# Editing a minibinder against a JAB domain-containing protein

The target is a JAB domain-containing protein from Lactobacillales.

Target sequence: MEKEIILQEISAVYQTKNDVKVPIKRCTNAWEVGYFFSKEIGNLTQERLVALFLNTKNEVLAYSVITQGTINQSIANPRDILQRALLTNSAGVIIAHNHPSGNLTPSEDDKRSTKRLKECCEWMGITLLDHFIVSEESHLSFASQGLL

Starting minibinder: SFAREILERARRKFAEQGAEPASEESLENRALVLAVMTEVGGARGVERFLALEPDPDSPWAALAREVLEEERAR

Structure prediction before any mutation:
């Protein structure tokens, strides 16, 4: 019996996500972007890290959930974000995570992880445009706070 | 993991050239970047890494050229 050999090539494809409703066409207004993330993940009882992947015009190419679960974990995973940014051929990335407590103050881990991600993106020729910390009705932008 | 392999190879390349990385964190971050670009794009990913490396004589450029040859041989 002869086996068929299938040649494979790595490629990225987009999949429509029914649970993400209001697409931001162009990410140029921090308040609009923060509001979007607040509505998407701001009321969750567990931390969730999400990302928007953008082209050179800051238009949204994709939305992805990076980390989710019931266990509090370090929220930034550069590997997963970097892989997705490359697979989507992104020029820019915006990340966000929620604080279930409603306290938007970045932790030292949040700051350190953001700095690491920014540096890695720069080495790939990609811009980390912002990091939002969100709650149900509020958001904090790292860029607006001078933390980026 | 491939990222750890790249990190160890980078340490050796720095030692071989008598060079010092800016920091251990910088070494780890850059090794991760090379590993991810290689895993996603193969030889093309490594070529992109090389194009972005500002110093063609750096330990990173030297390592990336080795990785590129390995990817092309697959």
């Amino acid at each position: 019996m002869e086996k068929e050999i299938i040649l494979q090539e790595i490629s990225a494809v987009y999949q429509t996500k029914n649970d993400v409703k209001v697409p931001i066409k162009r990410c140029t207004n921090a308040w609009e972007v923060g509001y979007f993330f607040s509505k998407e993940i701001g009321n969750l009882t567990q931390e969730r890290l999400v990302a928007l992947f953008l082209n050179t015009k800051n238009e949204v190419l994709a939305y992805s959930v990076i980390t989710q679960g019931t266990i509090n974990q370090s929220i930034a995973n550069p590997r997963d974000i970097l892989q997705r940014a490359l697979l989507t051929n992104s020029a820019g990335v915006i990340i966000a995570h929620n604080h279930p407590s409603g306290n938007l103050t970045p932790s030292e881990d949040d700051k350190r992880s953001t700095k690491r991600l920014k540096e890695c993106c720069e080495w790939m020729g990609i811009t980390l445009l912002d990091h939002f910390i969100v709650s149900e009705e509020s958001h904090l932008s790292f860029a607006s706070q001078g933390l980026l | 993991s491939f990222a750890r392999e790249i990190l160890e190879r980078a340490r050796r390349k720095f030692a071989e050239q008598g060079a010092e990385p800016a920091s251990e964190e910088s070494l780890e971050n850059r090794a991760l970047v090379l590993a991810v670009m290689t895993e996603v794009g193969g030889a093309r990913g490594v070529e992109r890494f090389l194009a972005l490396e500002p110093d063609p004589d750096s330990p990173w450029a030297a390592l990336a050229r080795e990785v590129l040859e390995e990817e092309r041989a697959r």

Every structure and every effect on binding described here is a computational prediction, not a measurement.

## Round 1: G41E

Replacing the binder's Gly41 with glutamate is predicted to improve binding greatly. The glycine, in the binder's second helix, has no consistent contact with the target, and Glu41 only grazes target Leu86. New contacts appear elsewhere: binder Leu32, Val36 and Leu52 now meet target Pro78, Met124 and Gly125, respectively.

Glutamate favors a helical backbone much more than glycine does, so it may steady the helix and help seat the other side chains. G41E is kept, and this design becomes the parent, the one on which further edits are made and against which they are judged.

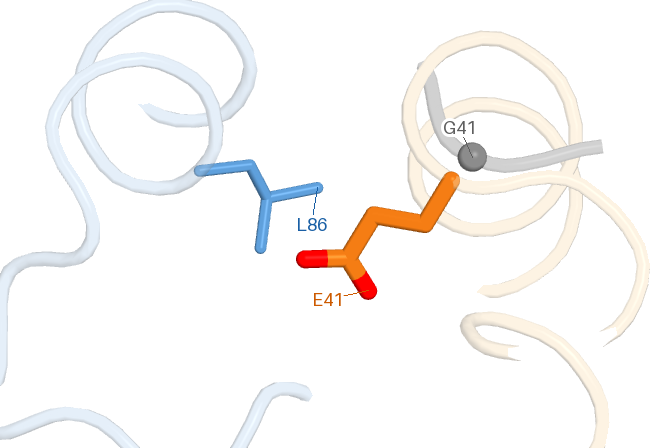
G41E beside target Leu86, with the old residue in gray, the new side chain in orange and the target in blue. These views use one predicted model apiece and draw its polar contacts as dashes; the text counts only contacts that most of the models share.

## Round 2: L52F

With L52F, predicted affinity is much lower. Leu52, in the binder's third helix, rests against target Met124 and Gly125, and phenylalanine reaches the same pair. However, binder Val36 loses its contact with target Met124, and a new salt bridge between binder Glu25 and target Arg116 does not rescue the design. The rigid ring may fit poorly enough to disturb the neighboring packing. Leu52 stays.

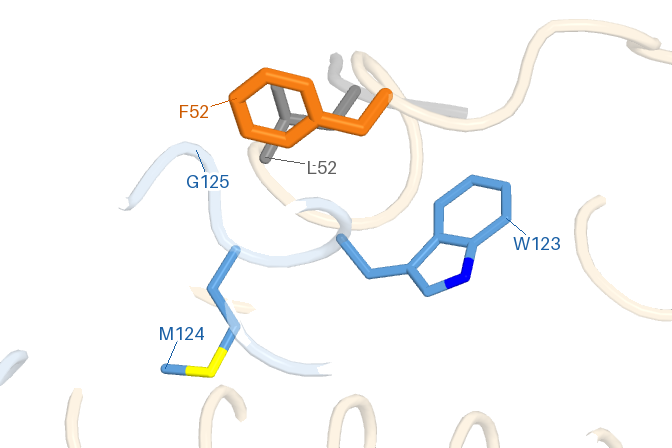
L52F with target Trp123, Met124 and Gly125.

## Round 3: M37Y

M37Y, in the second helix, is predicted to impair binding severely. Binder Met37 lies against target Leu86 and Met124. Tyrosine keeps both contacts and adds a hydrogen bond to that methionine's backbone. Meanwhile, binder Asn29 packs more closely with target Glu119, and binder Leu52 parts from target Gly125.

A flexible methionine can mold itself to this hydrophobic patch, while a bulky ring probably forces adjustments that cost more than a hydrogen bond repays. The edit is dropped.

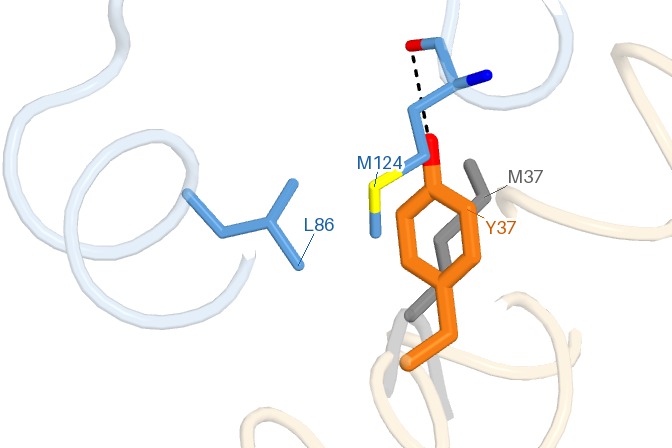
M37Y next to target Leu86 and Met124.

## Round 4: V40L

Predicted affinity is lower when binder Val40 becomes leucine. In the parent, this second-helix valine touches target Leu86 and Leu87, and the longer leucine reaches target Gln83 as well. The contacts alone don't explain the decline, though the space may suit a compact side chain better. The parent keeps its valine.

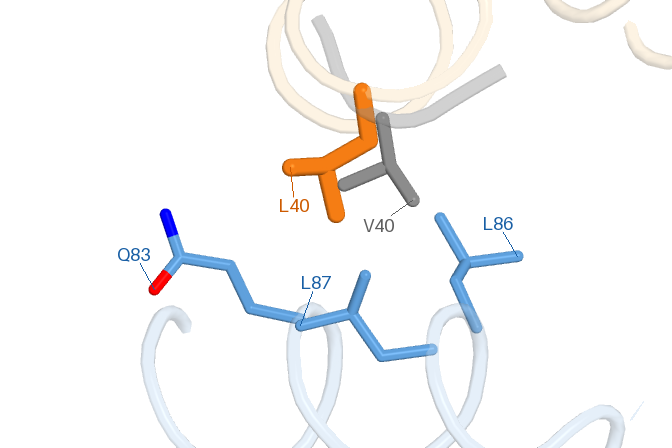
V40L with target Gln83, Leu86 and Leu87.

## Round 5: E39R

The charge reversal E39R gives a much lower predicted affinity. Glu39, on the binder's second helix, forms a salt bridge with target Arg79, whereas the new arginine finds no lasting partner. Losing that attraction and bringing a positive charge toward the target's arginine is the likely cost. Glu39 is retained.

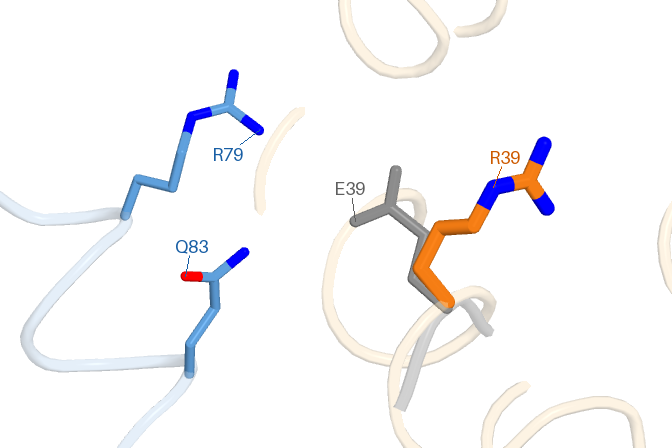
E39R near target Arg79 and Gln83.

## Round 6: P54L

Putting leucine in place of binder Pro54 is predicted to impair binding sharply. The proline sits in a loop and just brushes target Trp123. The variant cannot be placed reliably on the target, so its contacts are unknown. Proline restricts the backbone, and its value here may lie in shaping the loop. The edit is discarded.

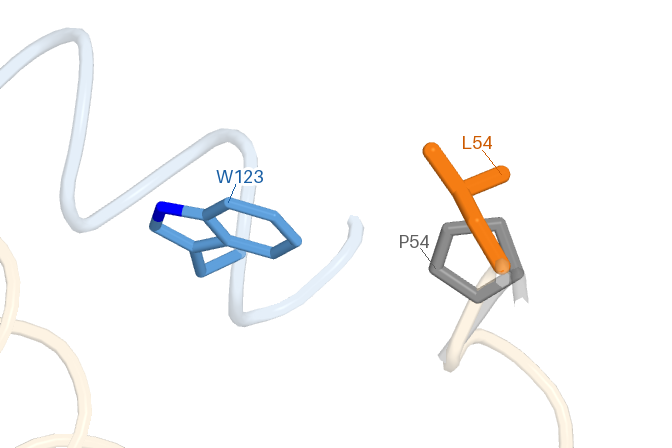
P54L overlaid on the parent's pose, beside target Trp123.

## Round 7: R12A

R12A lowers predicted affinity. Position 12 is in the binder's first helix, where neither arginine nor alanine consistently touches the target, so the contacts offer no explanation. An effect on the binder's own fold or overall charge is possible. Arg12 stays.

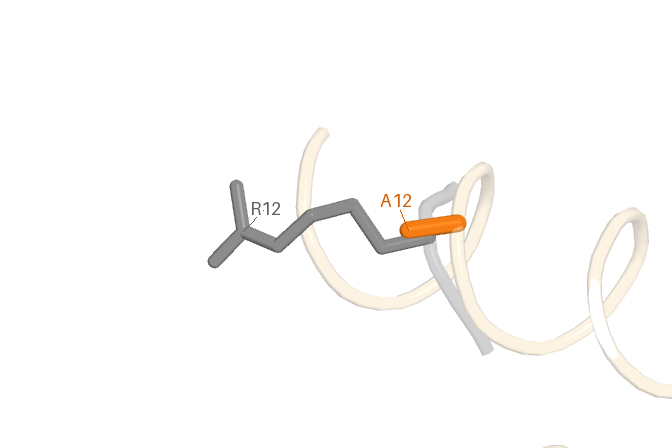
R12A, with no target residue close enough to show.

## Round 8: E41R

Changing binder Glu41 to arginine is predicted to impair binding. Where glutamate only skims target Leu86, arginine makes hydrogen bonds to that residue's backbone and to target Asn89. These additions don't account for a decline. Both amino acids are comfortable in helices, which suggests that glutamate offers something beyond helix support, perhaps its negative charge. The parent is unchanged.

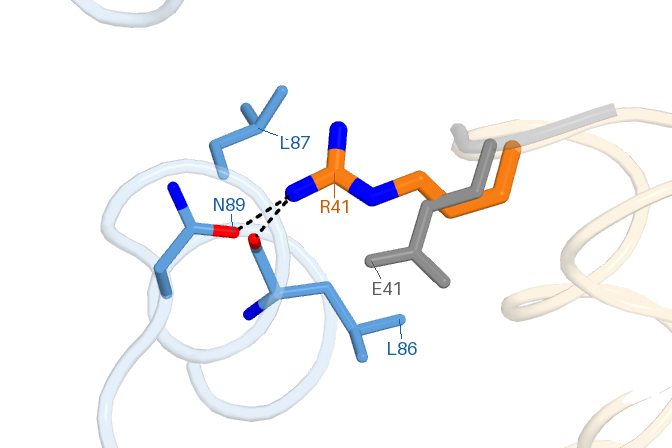
E41R with target Leu86, Leu87 and Asn89.

## Round 9: E41F

With phenylalanine at binder position 41, predicted affinity is lower than the parent's. The ring makes fuller contact with target Leu86 than glutamate does, but binder Val36 loses touch with target Met124. Neither hydrogen bonds nor hydrophobic contact from this position beats glutamate, consistent with its benefit being indirect. Glu41 carries on.

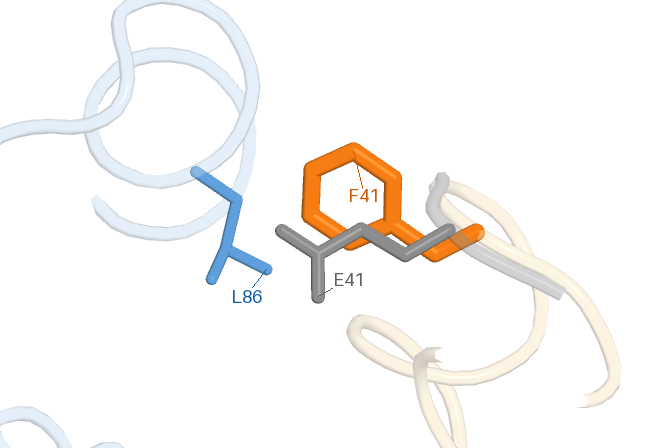
E41F beside target Leu86.

## Round 10: R30L

R30L is predicted to impair binding by a wide margin. Arg30, in the binder's second helix, lies against target Trp123. Leucine touches the tryptophan too, although binder Leu52 loses its contact with target Gly125.

Arginine's flat, positively charged tip can interact favorably with an aromatic ring. Leucine has no such group, which may be why simply keeping the contact is not enough. The edit is set aside.

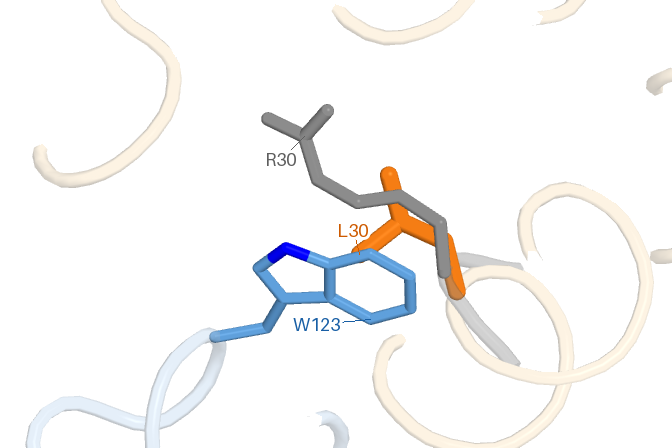
R30L next to target Trp123.

## Round 11: L52G

Predicted affinity falls steeply with L52G. The edit removes the third-helix side chain that meets target Met124 and Gly125, and no trustworthy bound arrangement emerges for the variant. Glycine probably leaves a gap and may loosen the helix as well. Together with L52F, this suggests that the site needs a hydrophobic side chain of roughly leucine's size and shape. The binder keeps Leu52.

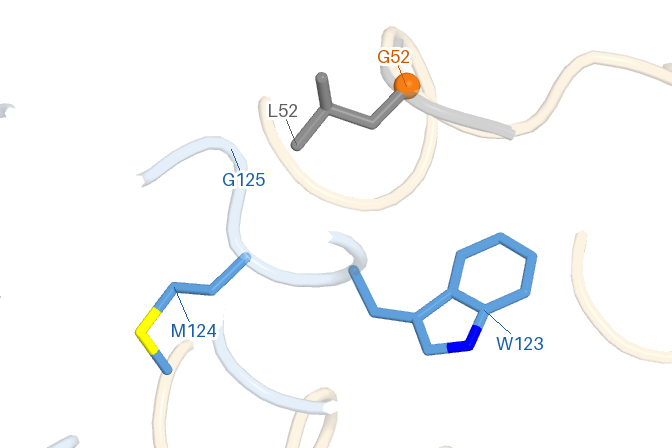
L52G superimposed on the parent's pose, with target Trp123, Met124 and Gly125.

## Round 12: N29Y

Swapping binder Asn29 for tyrosine makes predicted affinity far lower. From the second helix, the asparagine hydrogen-bonds to target Arg116 and Glu119 while nestling against that arginine and target Cys120. The variant's placement is too uncertain to assign new contacts. A large ring is unlikely to reproduce the small amide's hydrogen bonds and may crowd the site. Asn29 stays.

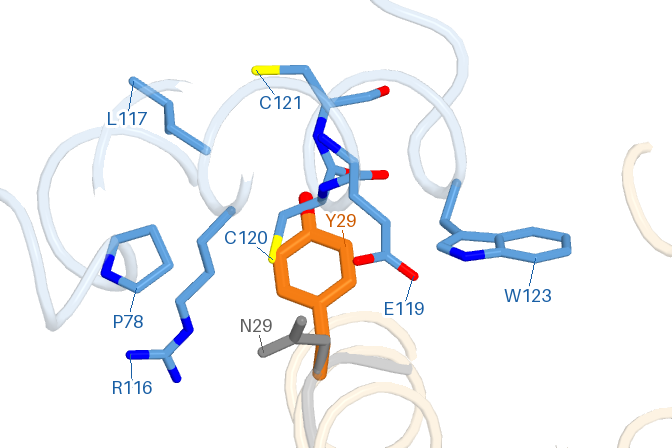
N29Y laid over the parent's pose, among target residues including Arg116, Glu119 and Cys120.

## Round 13: E25R

E25R is predicted to impair binding strongly. Glu25, in the binder's second helix, makes only glancing contact with target Arg116, but the edit puts two positive charges close together. Binder Leu32, Val36 and Leu52 also lose the contacts they gained in round 1. Repulsion here plausibly shifts the whole binder, so even a lightly engaged position can be sensitive to charge. The edit is not kept.

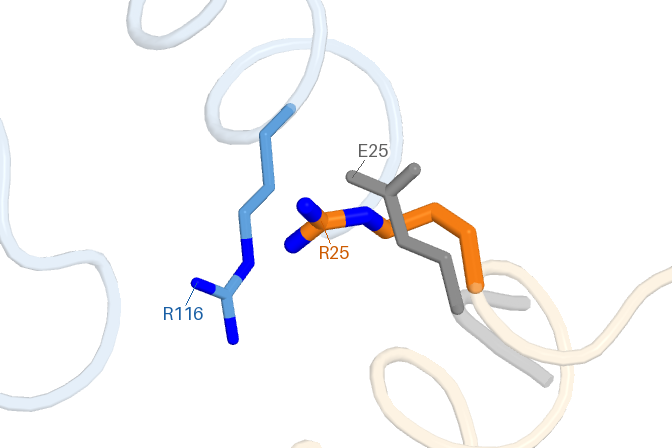
E25R beside target Arg116.

## Round 14: R30M

Methionine in place of binder Arg30 gives a much lower predicted affinity. The pattern matches R30L: contact with target Trp123 survives, while binder Leu52 separates from target Gly125. Since both a branched and a long, flexible hydrophobic side chain fall short, arginine's charged tip looks like the important feature. Arg30 remains in the parent.

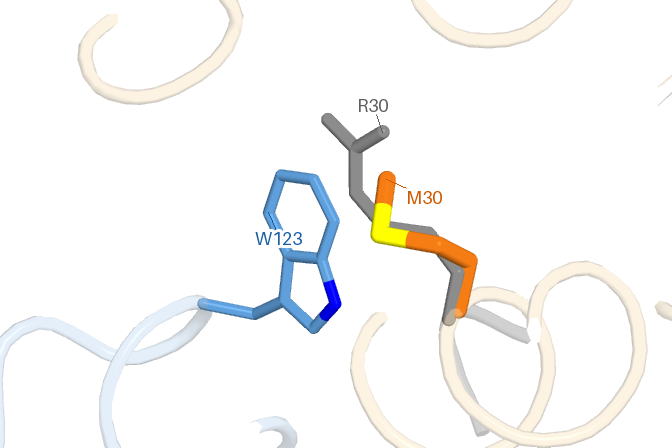
R30M with target Trp123.

## Round 15: A35S

Predicted affinity is higher with A35S. Neither alanine nor serine at this position in the binder's second helix makes a persistent contact with the target, so the contacts leave the gain unexplained. Serine's hydroxyl might subtly change local solvation or helix geometry. The edit joins G41E in the new parent.

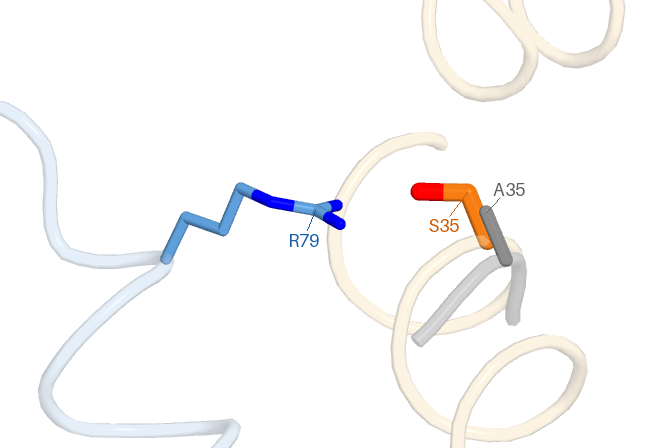
A35S near target Arg79.

## Round 16: F2Y

F2Y leaves predicted affinity essentially unchanged. Position 2 is in the binder's first helix, away from the target, and neither ring takes part in the interface. The added hydroxyl appears to be tolerated, but with no clear benefit it is not carried forward.

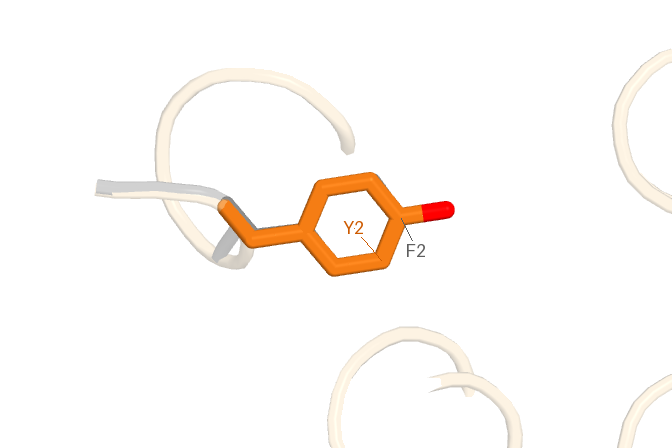
F2Y, with no target residue near enough to draw.

## Round 17: M37L

Replacing binder Met37 with leucine is predicted to impair binding. Both side chains touch target Leu86 and Met124. Around them, binder Arg48 gains packing against target Met124, while binder Pro54 loses its contact with target Trp123. As with tyrosine in round 3, the direct partners persist but other contacts shift, suggesting that methionine's unbranched, adaptable chain fits best of the three. The edit is dropped.

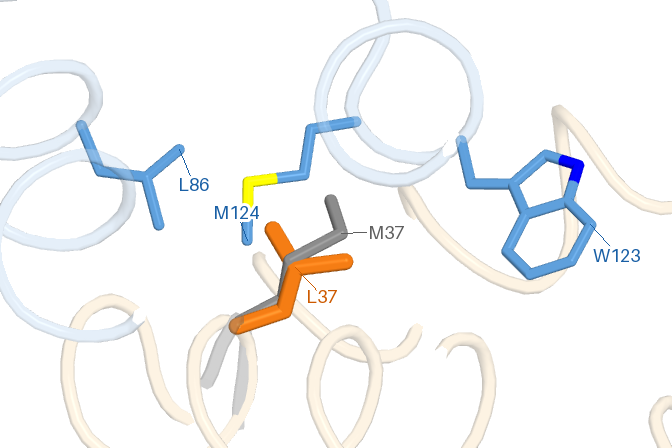
M37L with target Leu86, Trp123 and Met124.

## The final design

The best design carries G41E/A35S, and its predicted affinity is much higher than that of the starting minibinder. Its interface is modelled with confidence.

Final sequence: SFAREILERARRKFAEQGAEPASEESLENRALVLSVMTEVEGARGVERFLALEPDPDSPWAALAREVLEEERAR

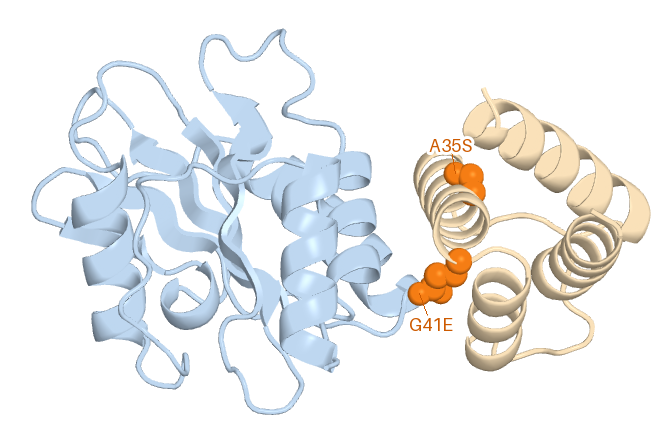
The whole final complex, with the target in pale blue, the binder in pale orange and the G41E/A35S side chains as orange spheres.

## What this target wants from a binder

The predictions favor a helix that lays modestly sized hydrophobic side chains across two helical stretches of the target, Pro78 to Leu87 and Arg116 to Met124. Binder Leu32, Val33, Val36, Met37 and Val40 form this face. From the third helix, binder Leu52 covers target Met124 and Gly125, and binder Arg48 hydrogen-bonds to the backbone of target Met124. Methionine at 37, valine at 40 and leucine at 52 are each preferred to the alternatives tried. Binder positions 32, 33, 36 and 48 go unedited, so their roles rest on modelled contacts alone.

Around that core, the predictions favor matched polar chemistry: a small amide at binder position 29 for target Arg116 and Glu119, arginine at 30 for target Trp123, and an acid at 39 for target Arg79. They also favor binder Glu41, Ser35, Pro54 and Arg12, which have limited or no direct contact and may act indirectly.

The changes to avoid, by these predictions, are aromatic rings at binder positions 29, 37 and 52, glycine at 41 or 52, purely hydrophobic replacements at 30, and positive charges at 25 or 39, near the target's arginines. An extra contact is not reason enough to keep an edit: M37Y, V40L and E41R all add interactions, and all lower predicted affinity.